The target is a small bacterial protein containing a DUF4258 domain, and the binder is a nanobody directed at a site made of strands, loops and a short stretch of helix.

Target sequence: MTRIIYTVHAKERMAVRGITDQMVHEALEVPDERGIGYGSRTLAYRRFAQGRIKVVYVEEKEQIVVITVMWED

Starting nanobody: EVQLQASGGGLVQPGGSLRLSCAASGITSSILDMSWYRQAPGKQREVVATISDSGRTSYQDSVEGRFTISRDMAKNTVYLQMNSLKPEDTAVYFCNAFLRGSGLSNYWGQGTQVTVSS

Computed backbone of the complex, before any changes:
Amino acid sequence: MTRIIYTVHAKERMAVRGITDQMVHEALEVPDERGIGYGSRTLAYRRFAQGRIKVVYVEEKEQIVVITVMWED
Amino acid sequence: EVQLQASGGGLVQPGGSLRLSCAASGITSSILDMSWYRQAPGKQREVVATISDSGRTSYQDSVEGRFTISRDMAKNTVYLQMNSLKPEDTAVYFCNAFLRGSGLSNYWGQGTQVTVSS
């Protein structure tokens, strides 16, 4: 089972932006689309009723590290 | 069981080319995307190129214009054409497949070494 680790920055952005742990888990587990972001980080997108979120993360051997999360268009 | 078999690595001189291949077998659901990652000694694994099931591609900035990801849908095989290779491209390259499913359906192949050196 892959661990999901959040940076302090990611947690702060989630709180400010009203993005929950559950939403992030769903975007990582069942993304609508993935892509490549700044610094060679992986992007996962998922549409919710409230809008589409983008999760910026790094893939490690035994874990995923969430760098930031935001609403997108 | 899902298996990814990568090949095509090797030793080349700066400015040279290599073509990596990765075949997926044992696929149990549809593939969302396939990707190439790389990892140099002492560094984090980084995503290099991704191709979606619709054929949309994306690349990290340092390889765009030099690398081309493509795939053969019938064979569930992804390719990475690497041109104008530089010493900083030296790494173990890993293929990745993300399958649509109810959990993390992220599968990794064995790495293939690419070495760019005079």
């Amino acid at each position: 089972m892959t661990r999901i680790i959040y940076t302090v920055h990611a947690k702060e952005r989630m709180a400010v932006r009203g993005i929950t742990d559950q939403m992030v888990h769903e975007a990582l587990e069942v993304p609508d689309e993935r892509g490549i972001g700044y610094g060679s980080r992986t992007l996962a997108y998922r549409r919710f009723a409230q809008g589409r979120i983008k999760v910026v993360y790094v893939e490690e051997k035994e874990q995923i590290v969430v760098i930031t999360v935001m609403w997108e268009d | 069981e899902v298996q990814l078999q990568a090949s095509g690595g090797g030793l080349v001189q700066p400015g040279g080319s290599l073509r990596l291949s990765c075949a997926a077998s044992g696929i149990t659901s549809s593939i969302l995307d396939m990707s190439w990652y790389r990892q140099a000694p002492g560094k984090q694994r980084e995503v290099v190129a991704t191709i979606s099931d619709s054929g949309r591609t994306s690349y990290q900035d340092s390889v765009e214009g030099r690398f081309t990801i493509s795939r053969d849908m019938a064979k569930n095989t992804v390719y990475l054409q690497m041109n104008s290779l530089k010493p900083e491209d030296t790494a173990v390259y890993f293929c990745n497949a993300f399958l649509r499913g109810s959990g993390l359906s992220n599968y990794w192949g064995q790495g293939t070494q690419v070495t760019v050196s005079s």

Numbering runs sequentially along each chain rather than by an antibody scheme. The structures and binding changes described here are a computer model's predictions, not experimental observations.

The site centers on the target's Leu28 to Ile36, flanked by its N-terminus, Ser40 and Glu59. At the start, the binder's Asp33 and Arg56 form salt bridges with target Arg34 and Glu33, its framework lies against target Ile36, Ser40 and Glu59, and its CDR3 reaches target Thr2, Leu28, Glu29 and Pro31. Every mutation is in the binder. The starting nanobody is the first working design, and a mutant replaces the working design only when predicted to be better.

The Asp33Trp/Gly101Arg mutant is predicted to underperform the working design by a wide margin. In CDR1, tryptophan removes the salt bridge to target Arg34, while in CDR3 a long cation replaces a glycine that grazed target Glu29 and Val30. The model finds no reliable binding arrangement, so neither mutation can be singled out.

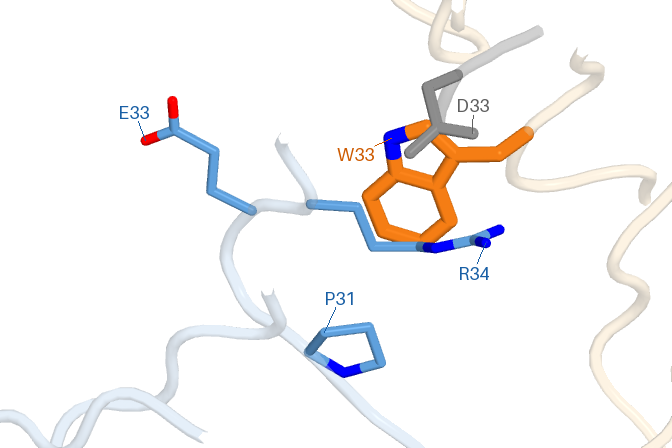
Asp33Trp near target Pro31, Glu33 and Arg34, with the old side chain gray, the new one orange and target residues blue. Here and below, any dashes link polar atoms that lie close in one sampled model; the text follows the consensus of the predictions, so the two can differ.

In the Arg56Lys/Gly103Arg/Leu104Arg mutant, the modelled interaction is about as strong as in the working design. Lys56 preserves the CDR2 salt bridge to target Glu33. Arg104 gives up leucine's packing against target Thr2, Leu28 and Glu29, and both new arginines only brush Glu29. General attraction to this acidic surface may offset the loss, as may a new contact between binder Thr50 and target Ile36.

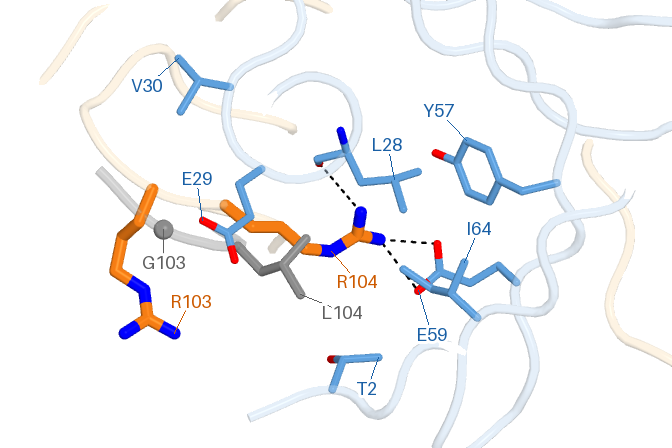
Leu104Arg and Gly103Arg near target Thr2, Leu28, Glu29 and Val30.

With Asp33Trp/Thr50Leu in place, predicted binding rises. Trp33 trades the salt bridge for a broad contact with target Pro31, Glu33 and Arg34. In CDR2, where threonine hardly reached target Ile36, Leu50 covers Arg34, Gly35 and Ile36. Binder Ser58 gains a hydrogen bond to the Ile36 backbone, and Leu104 extends to target Ile4 and His25. Burying this strand under nonpolar side chains plausibly outweighs the lost polar contacts. This becomes the working design.

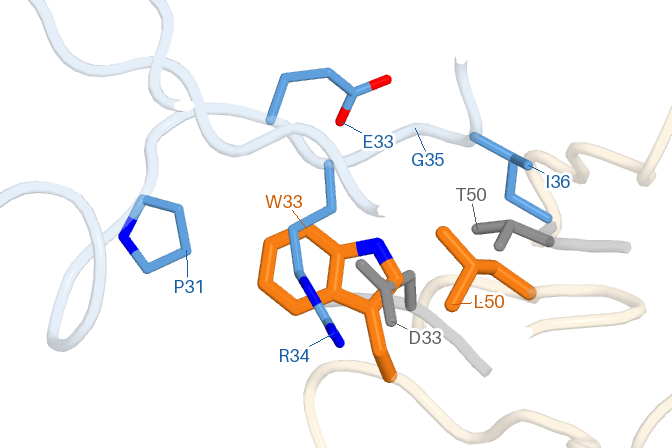
Asp33Trp and Thr50Leu along target Pro31 and Glu33 to Ile36.

In silico, the affinity of Trp33Asp/Leu50Thr/Gly103Leu declines sharply. The two reversions restore the salt bridge to target Arg34 but shrink the covered surface, and the added contacts of binder Ser58 and Leu104 disappear. Leu103, like glycine, only skims target Glu29, so it seems to offer nothing in return.

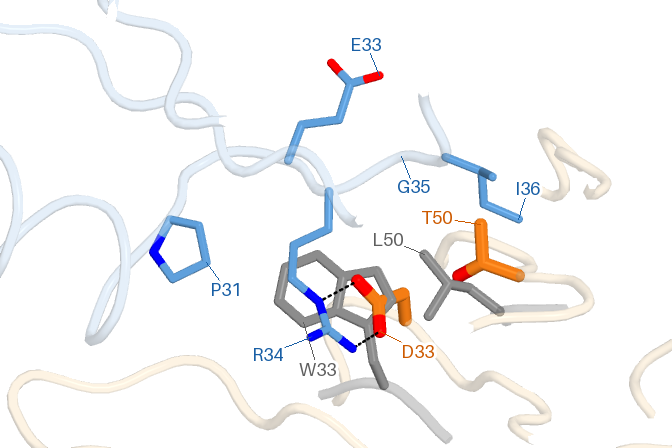
Trp33Asp and Leu50Thr beside target Pro31, Arg34 and Ile36.

Tyr59Phe/Phe98Ile/Leu104Phe is expected to weaken binding. Binder position 59 stays marginal to target Ile36. In CDR3, Ile98 keeps target Pro31 and exchanges Glu29 for Arg34, while Phe104 gains Ile64 but loses Ile4 and His25. Binder Trp33 also slips off Pro31, suggesting that the reshaped loop fits less well despite some new hydrogen bonds.

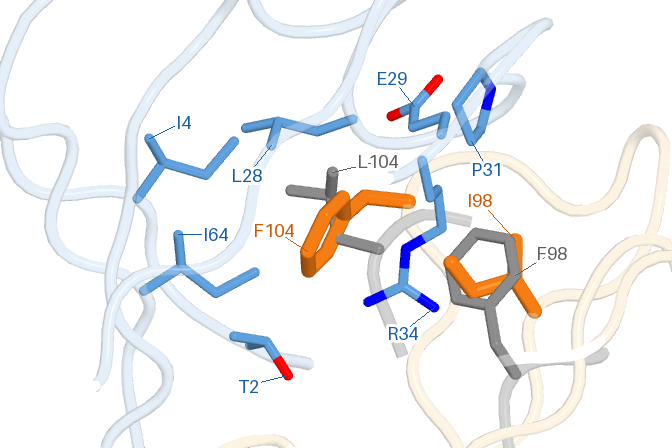
Leu104Phe and Phe98Ile among target Ile4, Leu28, Pro31, Arg34 and Ile64.

Trp33Asp/Ser105Ala appears neutral in the prediction. Asp33 recovers its salt bridge to target Arg34, binder Leu32 takes over the contact with target Pro31, and Ala105 loses only a faint touch on target Thr2. Since Leu50 is still present, it probably supplied more of the earlier gain than Trp33 did. The working design keeps tryptophan.

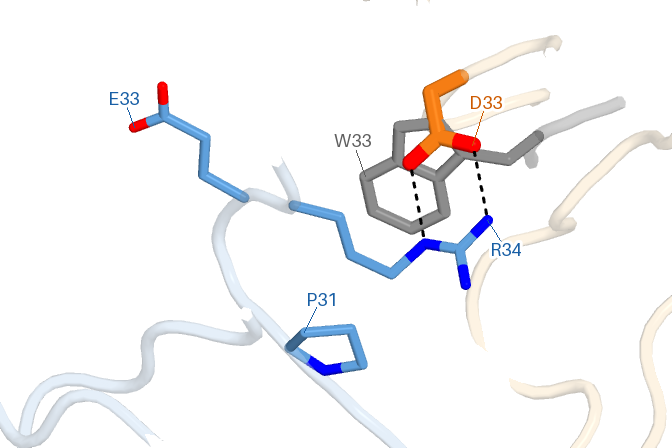
Trp33Asp beside target Pro31, Glu33 and Arg34.

The binder with Leu50Ser/Gly103Ser is predicted to fall far short of the working design, and no dependable complex emerges. Serine is short and polar, a poor substitute for leucine's cover over target Arg34 to Ile36. The loss of a flexible CDR3 glycine beside target Glu29 could also contribute.

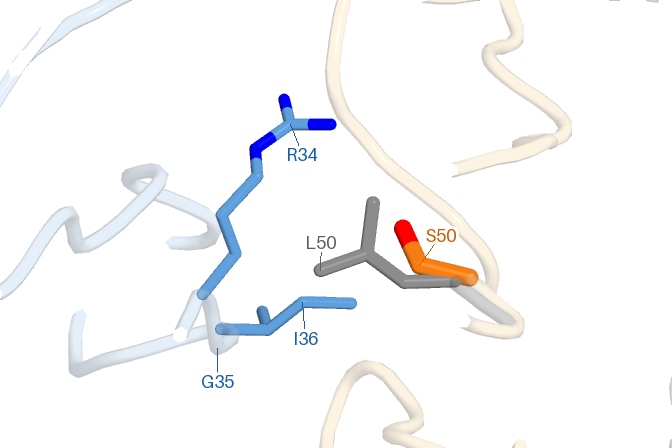
Leu50Ser laid onto the working design's pose, beside target Arg34, Gly35 and Ile36.

In the Tyr59Met/Phe98Leu/Asn106Asp mutant, the computed interaction is weaker. In CDR3, Asn106 hydrogen-bonded to target Glu59; aspartate gains a salt bridge to target Arg34 but puts a negative charge next to that glutamate, a likely penalty. Met59 remains peripheral. Leu98 contacts target Pro31 and Arg34, and binder Trp33 again loses Pro31.

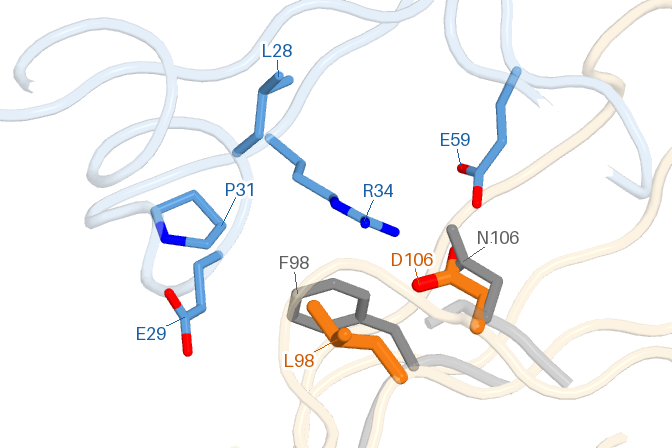
Phe98Leu and Asn106Asp near target Pro31, Arg34 and Glu59.

With Leu50Ile/Ser58Arg/Leu104Gly in place, predicted binding falls steeply, and the model cannot settle on a pose. Three contacts are disturbed at once. Isoleucine branches closer to the backbone than Leu50, arginine adds bulk where Ser58 sat against target Gly35 and Ile36, and glycine removes the side chain lying among target Ile4, His25 and Leu28. Any of these could be responsible.

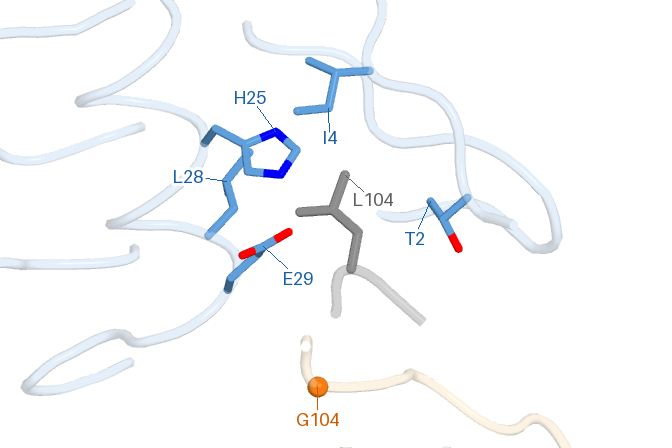
Leu104Gly laid onto the working design's pose, near target Thr2, Ile4, His25, Leu28 and Glu29.

The modelled affinity of Leu32Ala/Gly101Arg/Asn106Lys improves on the working design. Lys106 turns the hydrogen bond with target Glu59 into a salt bridge, despite lying near the positive Arg34. Arg101 lightly touches target Glu29, and position 32 makes no lasting contact either way. Binder Phe98 regains Arg34, and the Leu104 backbone bonds to target Thr2. Charge complementarity is a likely explanation, consistent with the Asp106 mutant, though no mutation is isolated. All three enter the working design.

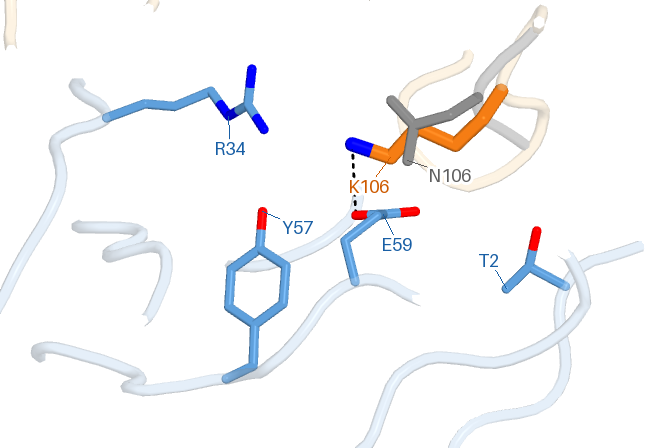
Asn106Lys near target Arg34, Tyr57 and Glu59.

Trp33Tyr/Ser58Gln is expected to weaken binding greatly, with no trustworthy placement of the binder. Tyrosine offers a smaller ring to target Pro31, Glu33 and Arg34, and glutamine may be too long for serine's place against target Gly35 and Ile36. The pairing leaves their shares unclear.

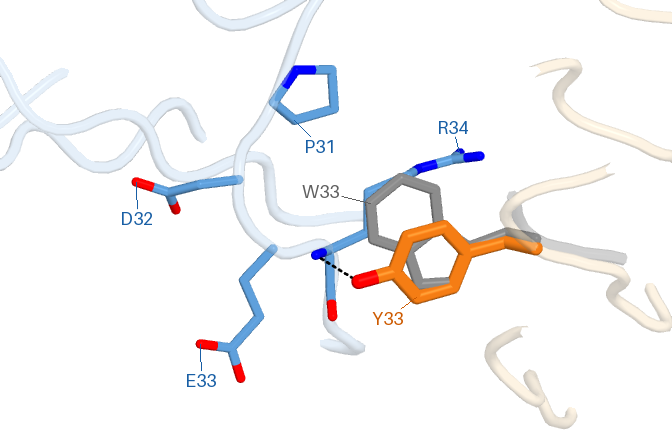
Trp33Tyr beside target Pro31 to Arg34.

Ser58Ile/Ser102Asp/Gly103Ser appears to compromise predicted binding severely. Ile58 still lies against target Gly35 and Ile36 but loses the backbone hydrogen bond, and binder Trp33 lets go of target Pro31 and Glu33. Asp102 brings a negative charge toward target Glu29. Ser103 makes new hydrogen bonds to the target backbone at Leu28 and Glu29, which evidently do not compensate.

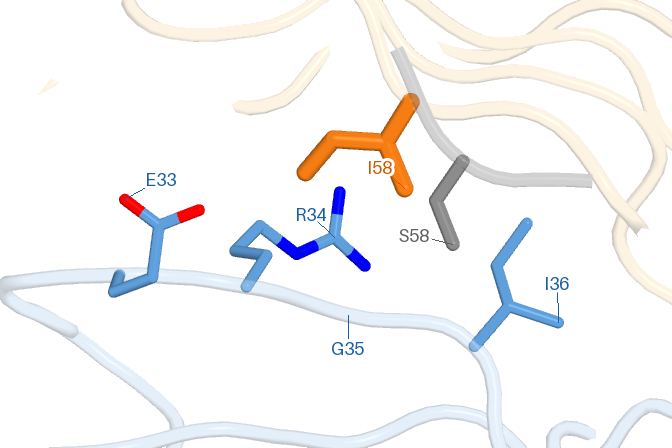
Ser58Ile beside target Glu33 to Ile36.

The Trp33Met/Ser58His/Ser102Arg mutant is predicted to underperform the working design heavily, and its docking is uncertain. Methionine lacks the flat ring that covered target Pro31 to Arg34, and histidine may crowd target Gly35 and Ile36. Ser102 had no stable contact to lose, so suspicion falls mainly on the other two positions.

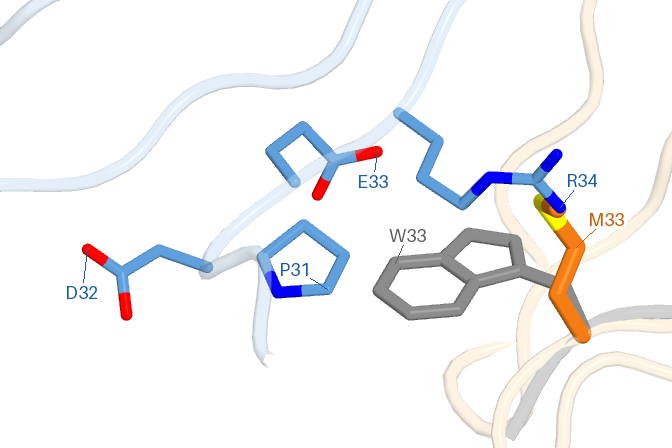
Trp33Met laid onto the working design's pose, beside target Pro31 to Arg34.

In the Leu50His/Tyr59Arg/Gly103Glu mutant, the computed interaction is much weaker, without a credible bound structure. Histidine puts a polar ring where leucine covered target Arg34 to Ile36, and glutamate adds an acid beside target Glu29. Both seem poor matches, while Arg59 replaces a residue that scarcely met the target.

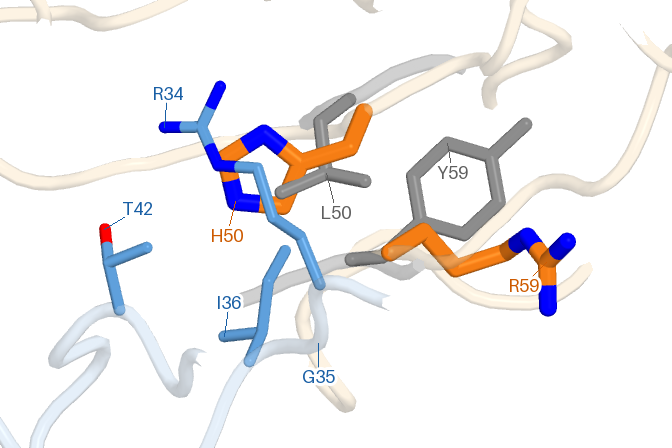
Leu50His and Tyr59Arg near target Arg34, Gly35, Ile36 and Thr42.

With Leu50Lys/Ser58Arg/Phe98Tyr in place, predicted binding drops drastically, and no pose is well supported. Two long cations now face the strand carrying target Arg34, inviting repulsion and crowding where leucine and serine fitted. Tyr98 also adds a hydroxyl to the ring that lay against target Pro31 and Arg34.

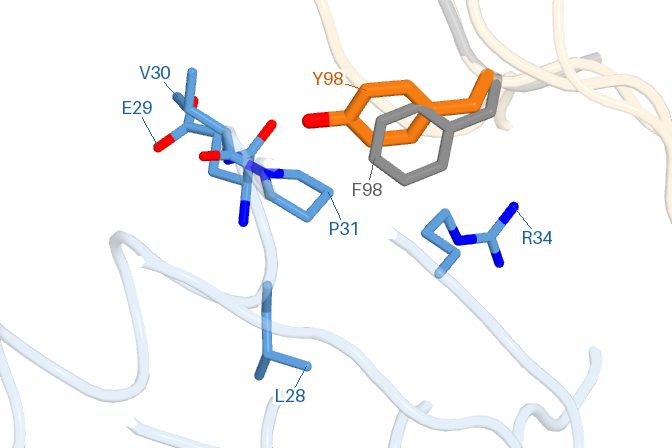
Phe98Tyr laid onto the working design's pose, near target Pro31 and Arg34.

In silico, the affinity of Trp33Asp/Arg101Ser/Gly103Leu declines a long way. Asp33 keeps only the salt bridge to target Arg34, Ser101 withdraws from target Glu29, and Leu103 settles against it. Binder Leu50, Leu104 and Trp108 each lose a contact. Asp33 was tolerated earlier, so the CDR3 mutations may be responsible, or tryptophan may matter more now that Leu32 is no longer there to cover target Pro31.

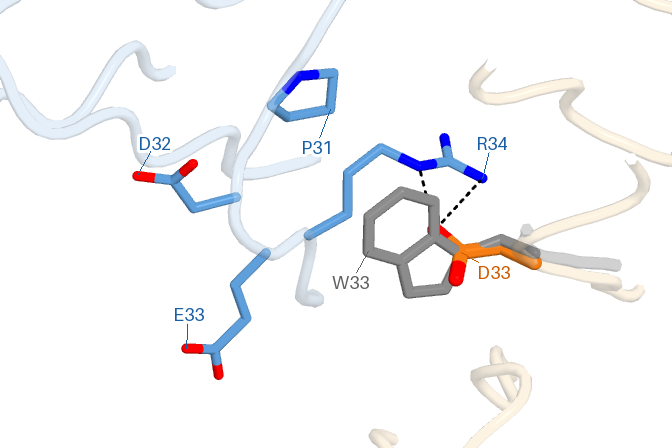
Trp33Asp beside target Pro31 to Arg34.

Trp33Asp/Phe98Trp/Arg101Asn is expected to weaken binding substantially. Asp33 again exchanges broad packing for the salt bridge, Trp98 holds target Pro31 but loses Arg34, and Asn101 no longer reaches target Glu29. Binder Leu50 loses target Gly35. This mutant and the previous one both lack Trp33 and Arg101, suggesting that at least one is important in this background.

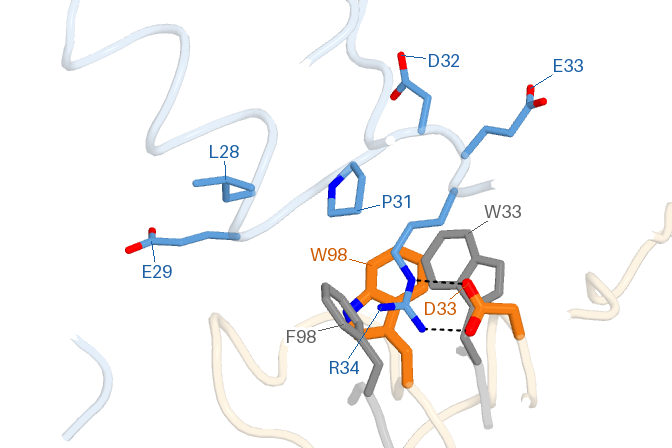
Phe98Trp and Trp33Asp near target Pro31, Glu33 and Arg34.

Ser30Arg/Ser58Asn/Asn96Asp appears to boost binding in the model. Asn58 stays against target Ile36 but gives up Gly35 and the backbone hydrogen bond, so that bond is apparently dispensable. Neither Arg30 nor Asp96 holds a lasting target contact. Binder Arg100 now meets target Val30 and Leu104 reaches Ile64, hinting at a reseated CDR3, but the contacts do not clearly explain the gain. These mutations are kept.

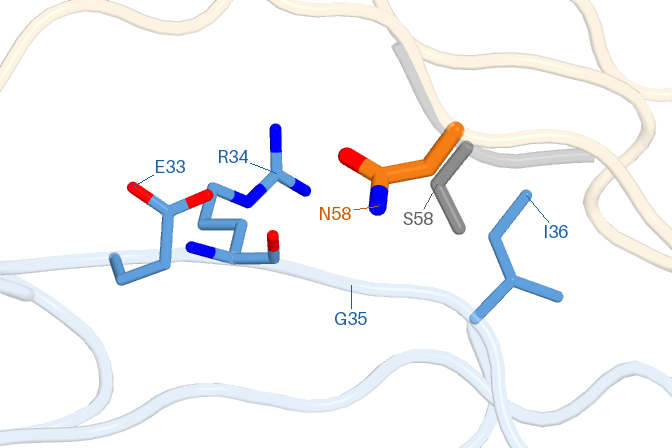
Ser58Asn beside target Glu33 to Ile36.

This mutant is the best design overall, with a confidently modelled interface and far better predicted binding than the start. It carries Ser30Arg/Leu32Ala/Asp33Trp/Thr50Leu/Ser58Asn/Asn96Asp/Gly101Arg/Asn106Lys.

Final nanobody: EVQLQASGGGLVQPGGSLRLSCAASGITSRIAWMSWYRQAPGKQREVVALISDSGRTNYQDSVEGRFTISRDMAKNTVYLQMNSLKPEDTAVYFCDAFLRRSGLSKYWGQGTQVTVSS

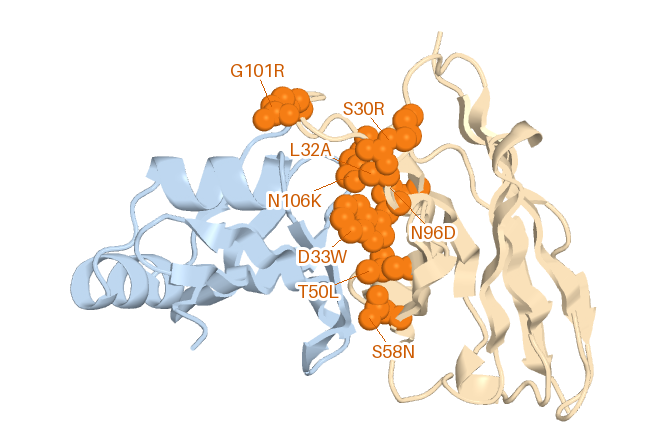
The final complex, with the target pale blue, the binder pale orange and side chains that differ from the start as orange spheres.

The predictions favor a binder that covers the target's Pro31 to Ile36 with nonpolar side chains. Leucine at binder position 50 is the best-supported choice, since every mutant replacing it fares far worse, though always alongside other mutations. Trp33 and Phe98 share target Pro31 and Arg34, with Asp33 tolerated in one background that retained Leu32. Position 58, against target Ile36, suits a small polar residue such as serine or asparagine. Leu104 fits the patch of target Ile4, Leu28 and Ile64, although an early mutant with arginine there held level.

Around this core, the predictions favor positive charge facing the target's glutamates: arginine or lysine at binder position 56 for Glu33, Lys106 for Glu59 and, less certainly, Arg101 near Glu29. Arg101 accompanies a gain only with Leu50 already present, and in the final model it bonds to Glu29 through the backbone. Gly103 is best left alone, as its backbone bonds to target Thr2 and no replacement accompanies an improvement. The choices to avoid are polar or charged residues at 50, bulky ones at 58, replacements for Phe98, and acids facing target Glu29 or Glu59. Because the mutations came in groups, these preferences remain inferences from combinations.